User: The target is a LacI family transcriptional regulator from Hoeflea.

Target sequence: MVSWLELLRAEVAKANVTQVADAIGYARTSVSLALNGKYCGSTDNLAAAVLRTYSDRVACPFLGSPLTRTDCEDYRRQAIPQSNAQALRHWRACRSCVHNLAGSPSAGGPKDA

Starting antibody Fv: VH: EVKLLESGPGLVQPSQTLSLTCTVSGFSLSWYAVSWVRQPPGKGLEWIAAIGGYDETRYNSALKSRLSINRDTSKSQVFLKMNSLQTEDTAIYFCTRIEGYWMPAYWGPGTMVTVSS VL: DIQMTQSPPSLSASLGDKVTITCQASQDIYKYLAWYQQKPGKAPRQLIRYASTLQLGTPSRFSGSGSGRDFSFSISNVASEDIASYYCLQFVDLETFGAGTKLEIK

Folding the sequences together gives this model.
């Protein structure tokens, strides 16, 4: 898997720091500091925002492992499963999942909690 | 190449607290949950706890009151704490990388923990 | 919690035999069951997931089947490297292993 920092650099190169910062919901300054190795504190939330916005993979909290955005959308949009308790639990988990909020018809782009 | 390596104290006394560390490489804790499974000498496997994305945690219900699992993604480390140790907690402790529905897929070599007075 | 009943607790087989191990869940787990092999002194290795899907590196002589509550794991043409303990795992509600089956070769 491509690292979040490699992905961030690639996306800034395609656009600019301001546009990427807006897309991931962070201040331009925060993104600039991360690119220069000067970000203070944990980068966990910034890394998650970069991956959520630009990765073709999703870190699924219900599965405990990654899946493609297409598979994530398929799980989110499936009808209520009729005969499979684990599929029903997965369906229920997707109703309030952070990745569904990003892809919901009523949601804007990625949001911090 | 996916690798997991457990480290711990080896020998501890009853009533003390066990602290175990799993150090991972070849994958990021941002993508994959990690679990702990133990095996008493000569006995079967027992799942204990797991931690994943957004610090989602799961605990074996029989052990939950004695367990705490945490992680530091920047250090690629997962930490297991178990309070109030008893001799029946003597086991090999494995850490595992989770795939789909939190099932163990990759395993470390394990670390032996002996609880003895 | 979901209980897993694995049988038999031990097996003795000759080279080339077919052996079958079973696991029964206390409630419906659909196909959310995996099989693990643990050779003596080693960490477990996952062989099969979702009841029947062979993992990379699992020889085709291993197979799994079942859904709901009743599951089977088979080794056709048993070989000496198959000496191990085998465990099922349910992963619907707080992962539970079966008690294990020790396979020995005559």

All structures and effects on binding here are computed, not measured.

Each chain is numbered sequentially, and residues without VH or VL belong to the target. In round 1, what does VH Y54F do?

Reply: Predicted affinity is about the same, so the starting design remains the current lead. Both rings rest against P61 and V98. Phenylalanine also reaches D44 and N45, hydrogen bonding to D44 through its backbone, while VH W31 loses contact with S55.

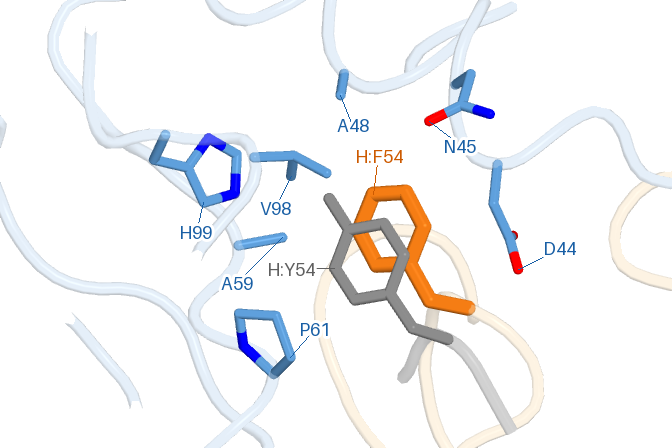
VH Y54F near D44, N45, P61 and V98, with the old side chain gray, the new one orange and target residues blue. Each close-up shows one of several predicted models, with close polar atoms joined by dashes; the description keeps to bonds found in a majority of the models.

User: What about VH G53N/E56Q with VL Y30F in round 2?

Reply: This is a better predicted binder and becomes the current lead. VH G53 and VH E56 only grazed P61. Now VH N53 hydrogen bonds to the C60 backbone and touches G64, VH Q56 bonds to the P61 backbone, and VH Y54 gains a bond to the A59 backbone. VL F30 keeps the contact with N84. Pairing CDR-H2 side chains with exposed backbone plausibly helps, though no edit can be credited alone.

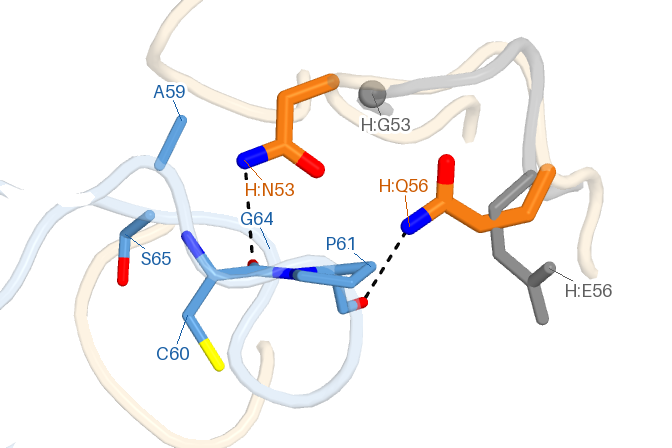
VH G53N/E56Q beside A59, C60, P61 and G64.

User: How does VH Y32M/N53I/Y101H fare in round 3?

Reply: It is a far poorer predicted binder. No reliable pose emerges, so its contacts are unknown. In the current lead, VH Y32 lies against S65 and P66, VH N53 bonds to C60, and VH Y101 contacts F62, L63 and Q86 and bonds to H90. Disturbing all these sites together may be too much.

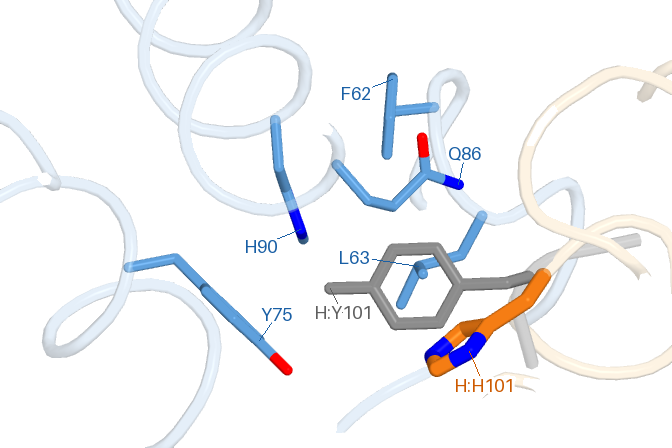
VH Y101H overlaid on the earlier pose, near F62, L63, Q86 and H90.

User: And VH N53T alone in round 4?

Reply: Predicted affinity is lower. Threonine merely brushes A59 and P61, giving up asparagine's C60 bond and G64 contact, and the pose shifts. Polarity alone seems insufficient: the shorter, branched side chain probably cannot reach where the amide does.

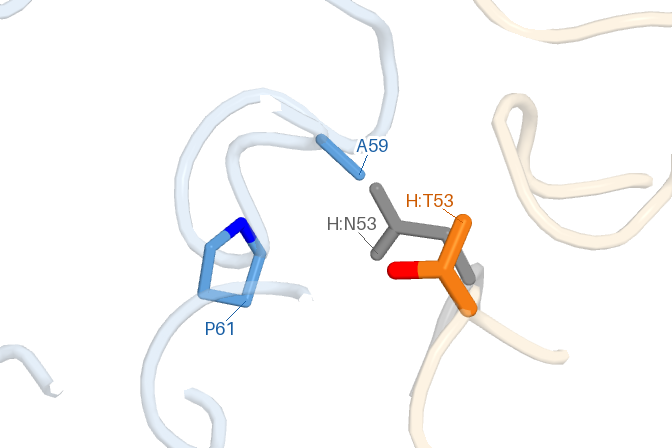
VH N53T next to A59 and P61.

User: Round 5 brings VH S28F/G100S/Y101V. What happens?

Reply: The result is a poorer predicted binder. VH F28 finds a new contact with S3, and VH S100 retains glycine's backbone bond to S65. VH V101 touches only L63, losing F62, Q86 and the H90 bond. The missing tyrosine is a likely cause, but it is not isolated.

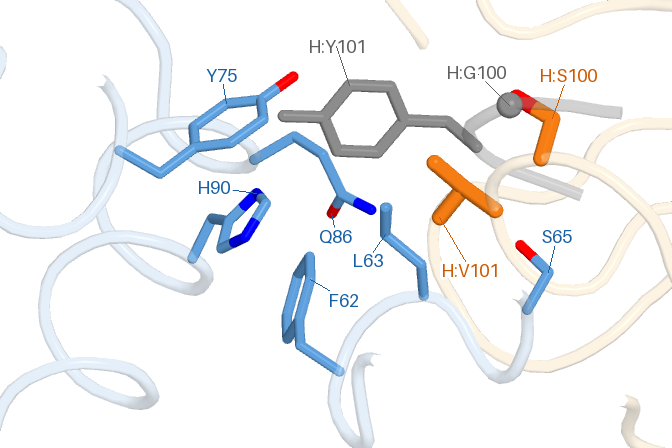
VH G100S/Y101V with F62, L63, S65, Q86 and H90.

User: What comes of VH N53H/Y54L/G100P in round 6?

Reply: These edits lower predicted affinity. VH H53 bonds to the backbone of A59 instead of C60. VH L54 still touches P61 but lacks tyrosine's bonds to A59 and H99. VH P100, which has no backbone NH, meets L63 and loses the S65 bond. Any of these changes could contribute.

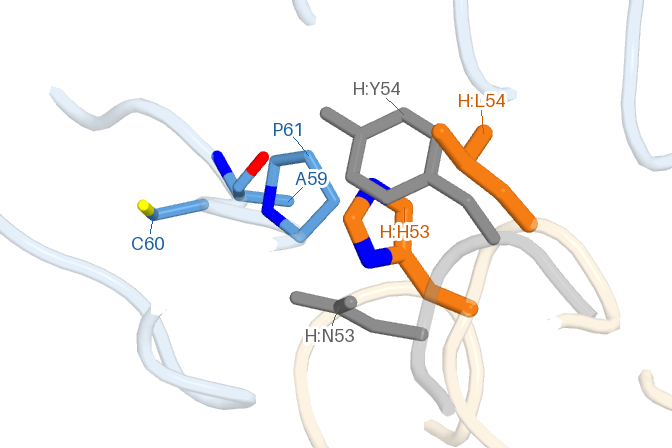
VH N53H/Y54L beside A59, C60 and P61.

User: In round 7, how does VH W31V/Y101F with VL Y32D compare?

Reply: It is a poorer predicted binder than the current lead. VH W31 spanned L51, R57, V58, A59 and P66, whereas valine reaches only P66. VH F101 keeps F62 and L63 and meets R89, but loses Q86 and the H90 bond. VL D32 bonds to Q86 instead of N84. The pose also moves, making the causes hard to separate.

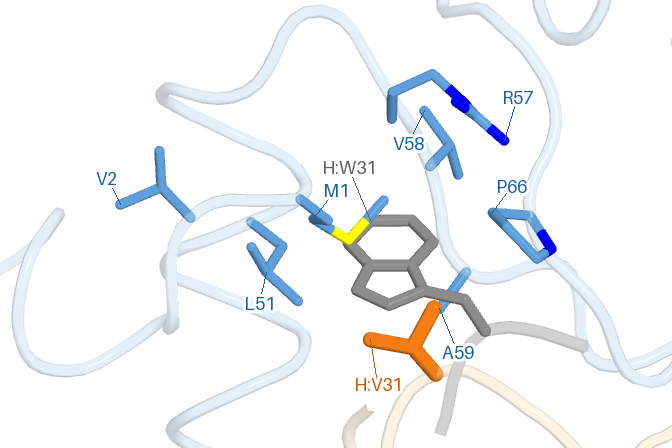
VH W31V near L51, R57, V58, A59 and P66.

User: What does VH S30M do in round 8?

Reply: Predicted affinity is essentially unchanged, and the edit is not kept. Serine hardly reached A59, while methionine lies against D44 and A48, and VH T73 gains a bond to D44. VL V92 loses its backbone bond to Q86. The extra contact brings no evident net benefit.

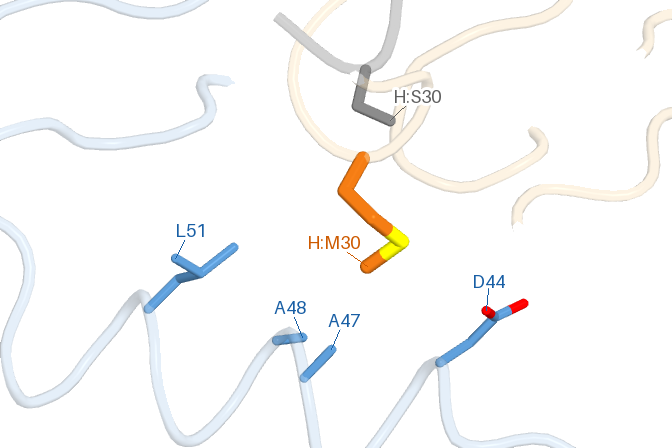
VH S30M with D44, A47, A48 and L51.

User: And VL V92D in round 9?

Reply: Predicted affinity is higher, making this the current lead. Valine bonded to Q86 through its backbone. Aspartate keeps that bond and adds both a backbone bond and a salt bridge to R89, while VL Y32 settles against N84. The gain belongs to this CDR-L3 edit, probably because its negative charge complements the arginine.

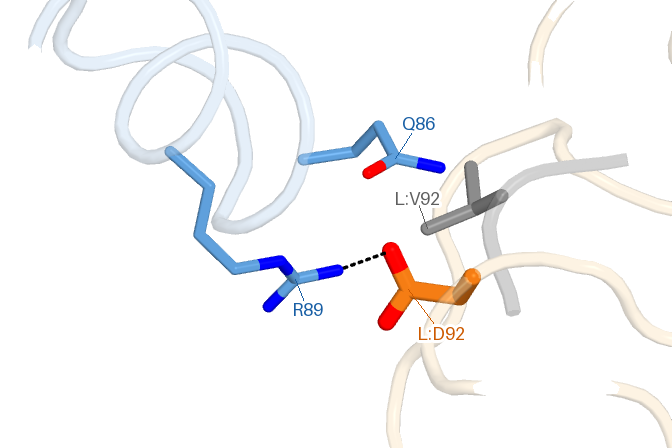
VL V92D beside Q86 and R89.

User: Round 10 is VH W31F. How does it fare?

Reply: It is a comparable predicted binder, so the current lead stands. Phenylalanine retains R57, A59 and P66, and trades V58 for A48, L51 and R52. A smaller aromatic ring apparently covers this patch adequately.

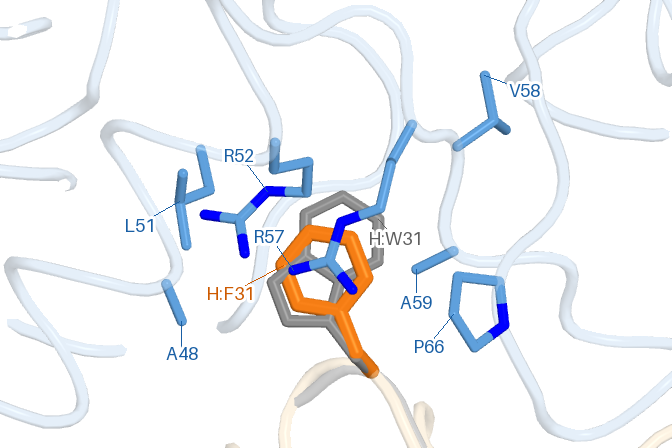
VH W31F among A48, L51, R52, R57, A59 and P66.

User: What about VH W31F/G100T with VL Y32W in round 11?

Reply: Predicted affinity stays level, and none of these edits carries forward. VH F31 covers the same residues as tryptophan, VH T100 keeps the backbone bond to S65, and VL W32 preserves tyrosine's N84 bond and Q86 contact. Each replacement seems able to do its predecessor's job.

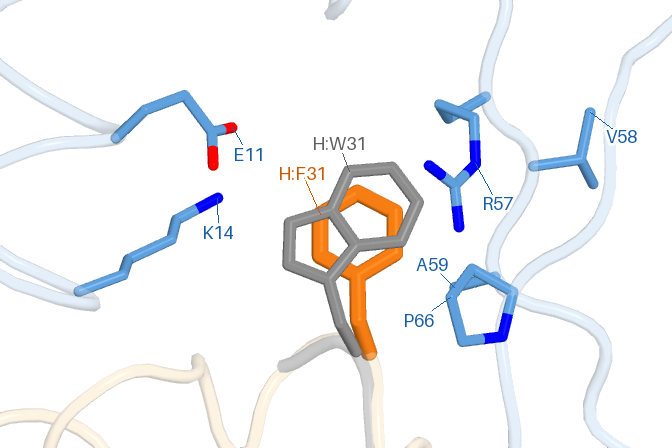
VH W31F near R57, V58, A59 and P66.

User: What follows from VH S28F/N53S/Y101D in round 12?

Reply: Predicted affinity is far lower. VH F28 picks up V2 and S3, but VH S53 loses the C60 bond and G64 contact. VH D101 keeps only L63, leaving F62, Q86 and H90. Shortening VH N53 while placing a charge beside hydrophobic residues may explain the drop, though each edit's share is unknown.

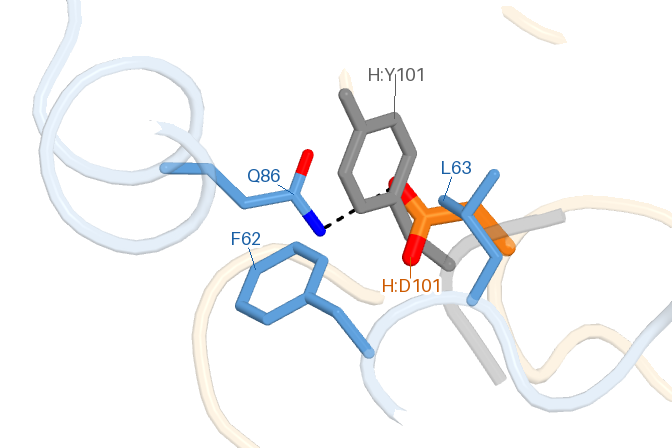
VH Y101D with F62, L63 and Q86.

User: How does VL F91Y do in round 13?

Reply: It is neither a better nor a poorer predicted binder, and is not kept. Either residue bonds to Q86 through its backbone, which presumably makes the added hydroxyl unimportant.

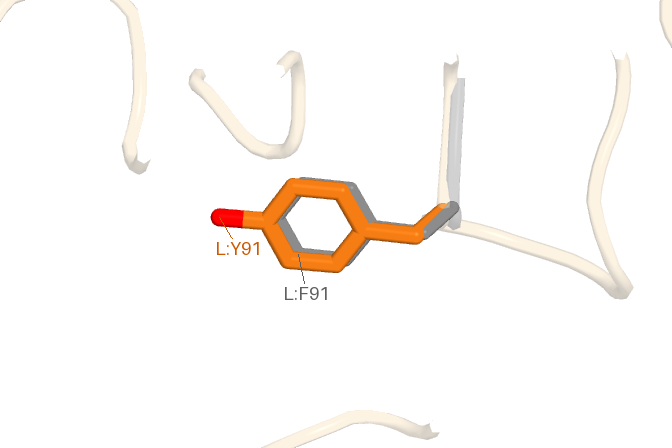
VL F91Y, with no target residue close enough to be drawn.

User: And VH G100Y in round 14?

Reply: This gives a poorer predicted binder. Tyrosine keeps the backbone bond to S65 and adds contacts with L63 and L67, but neighbouring VH Y101 no longer rests against H90. Since threonine was tolerated in round 11, the large ring may be what unsettles CDR-H3.

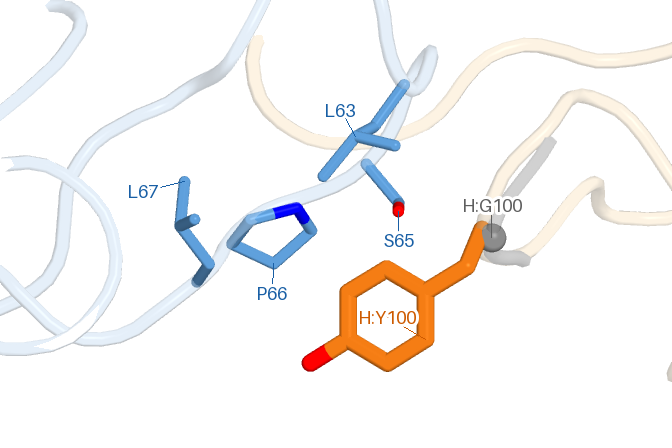
VH G100Y beside L63, S65, P66 and L67.

User: Round 15 combines VH N53F/Y54F with VL F30Y. What is the result?

Reply: Predicted affinity ends up lower. VH F53 lies along A59, C60, P61 and G64 but cannot make asparagine's hydrogen bond. VH F54 loses the A59 and H99 bonds and reaches D44, N45 and V98. VL Y30 still touches N84. Nonpolar contact seems a weak substitute for those CDR-H2 bonds. VH Y54F was neutral in round 1, but that design lacked the A59 bond.

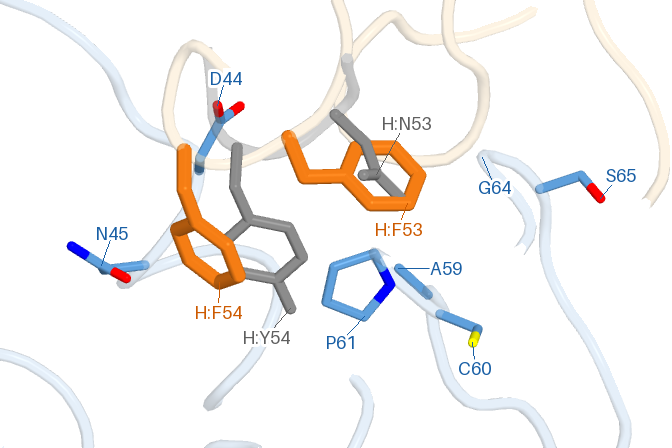
VH N53F/Y54F near D44, N45, A59, C60, P61 and G64.

User: What does VH D55Y do in round 16?

Reply: Predicted affinity is about the same, so the current lead stays. Aspartate had no consistent contact, while tyrosine touches and hydrogen bonds to D44. The contacts do not explain why this brings no gain.

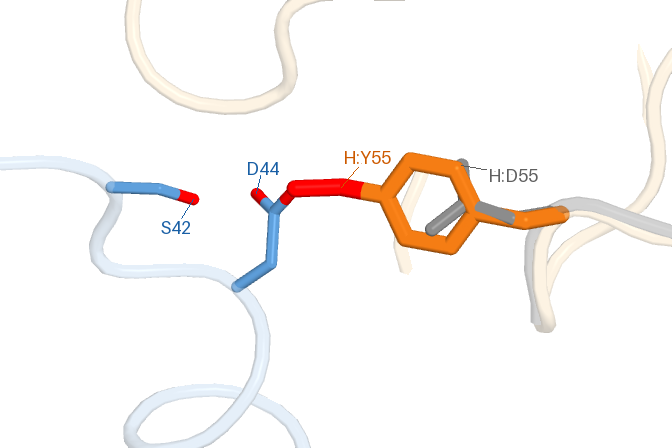
VH D55Y beside S42 and D44.

User: And VL D93S in round 17?

Reply: It is a similar predicted binder and is not adopted. Both side chains only skim R89, suggesting that this charge matters little. VL D92 loses its backbone bond to Q86 at no evident cost.

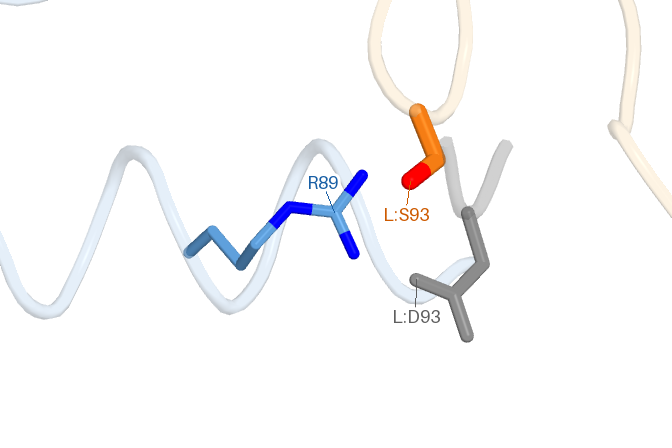
VL D93S near R89.

User: Which design is best overall, and what does this target want from a binder?

Reply: The round 9 design, carrying VH G53N/E56Q and VL Y30F/V92D, is a far better predicted binder than the start, with moderate confidence in its modelled interface.

Its sequence: VH: EVKLLESGPGLVQPSQTLSLTCTVSGFSLSWYAVSWVRQPPGKGLEWIAAIGNYDQTRYNSALKSRLSINRDTSKSQVFLKMNSLQTEDTAIYFCTRIEGYWMPAYWGPGTMVTVSS VL: DIQMTQSPPSLSASLGDKVTITCQASQDIFKYLAWYQQKPGKAPRQLIRYASTLQLGTPSRFSGSGSGRDFSFSISNVASEDIASYYCLQFDDLETFGAGTKLEIK

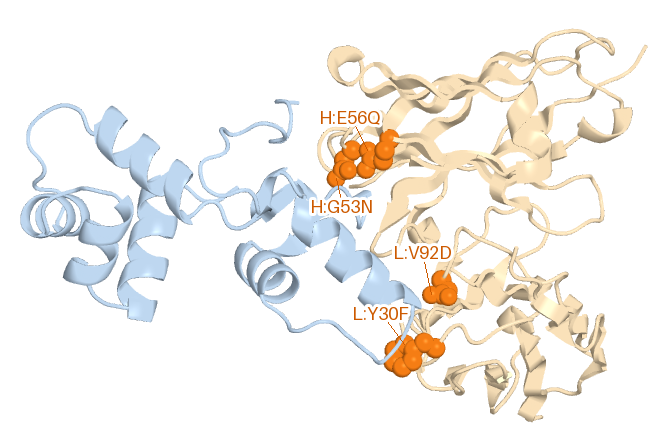
The whole final complex, with the target pale blue, the binder pale orange and side chains that differ from the start as orange spheres.

The predictions favor hydrogen bonds to the target backbone from A59 to G64. VH N53, VH Y54 and VH Q56 supply them from CDR-H2, with the clearest evidence for the asparagine, and the unedited VH A33 and VH W102 bond along the same stretch. They also favor aspartate at VL 92, opposite R89.

Aromatic residues carry much of the remaining interface: tryptophan or phenylalanine at VH 31 against R57, A59 and P66, tyrosine or tryptophan at VL 32 against N84 and Q86, and tyrosine at VH 101 among F62, L63 and H90. Every design replacing VH Y101 has lower predicted affinity, although each also carries other edits.

The predictions argue against replacing VH N53 with shorter or nonpolar residues, and against a bulky ring, or probably proline, at VH 100. Extra contacts around D44 offer no predicted gain.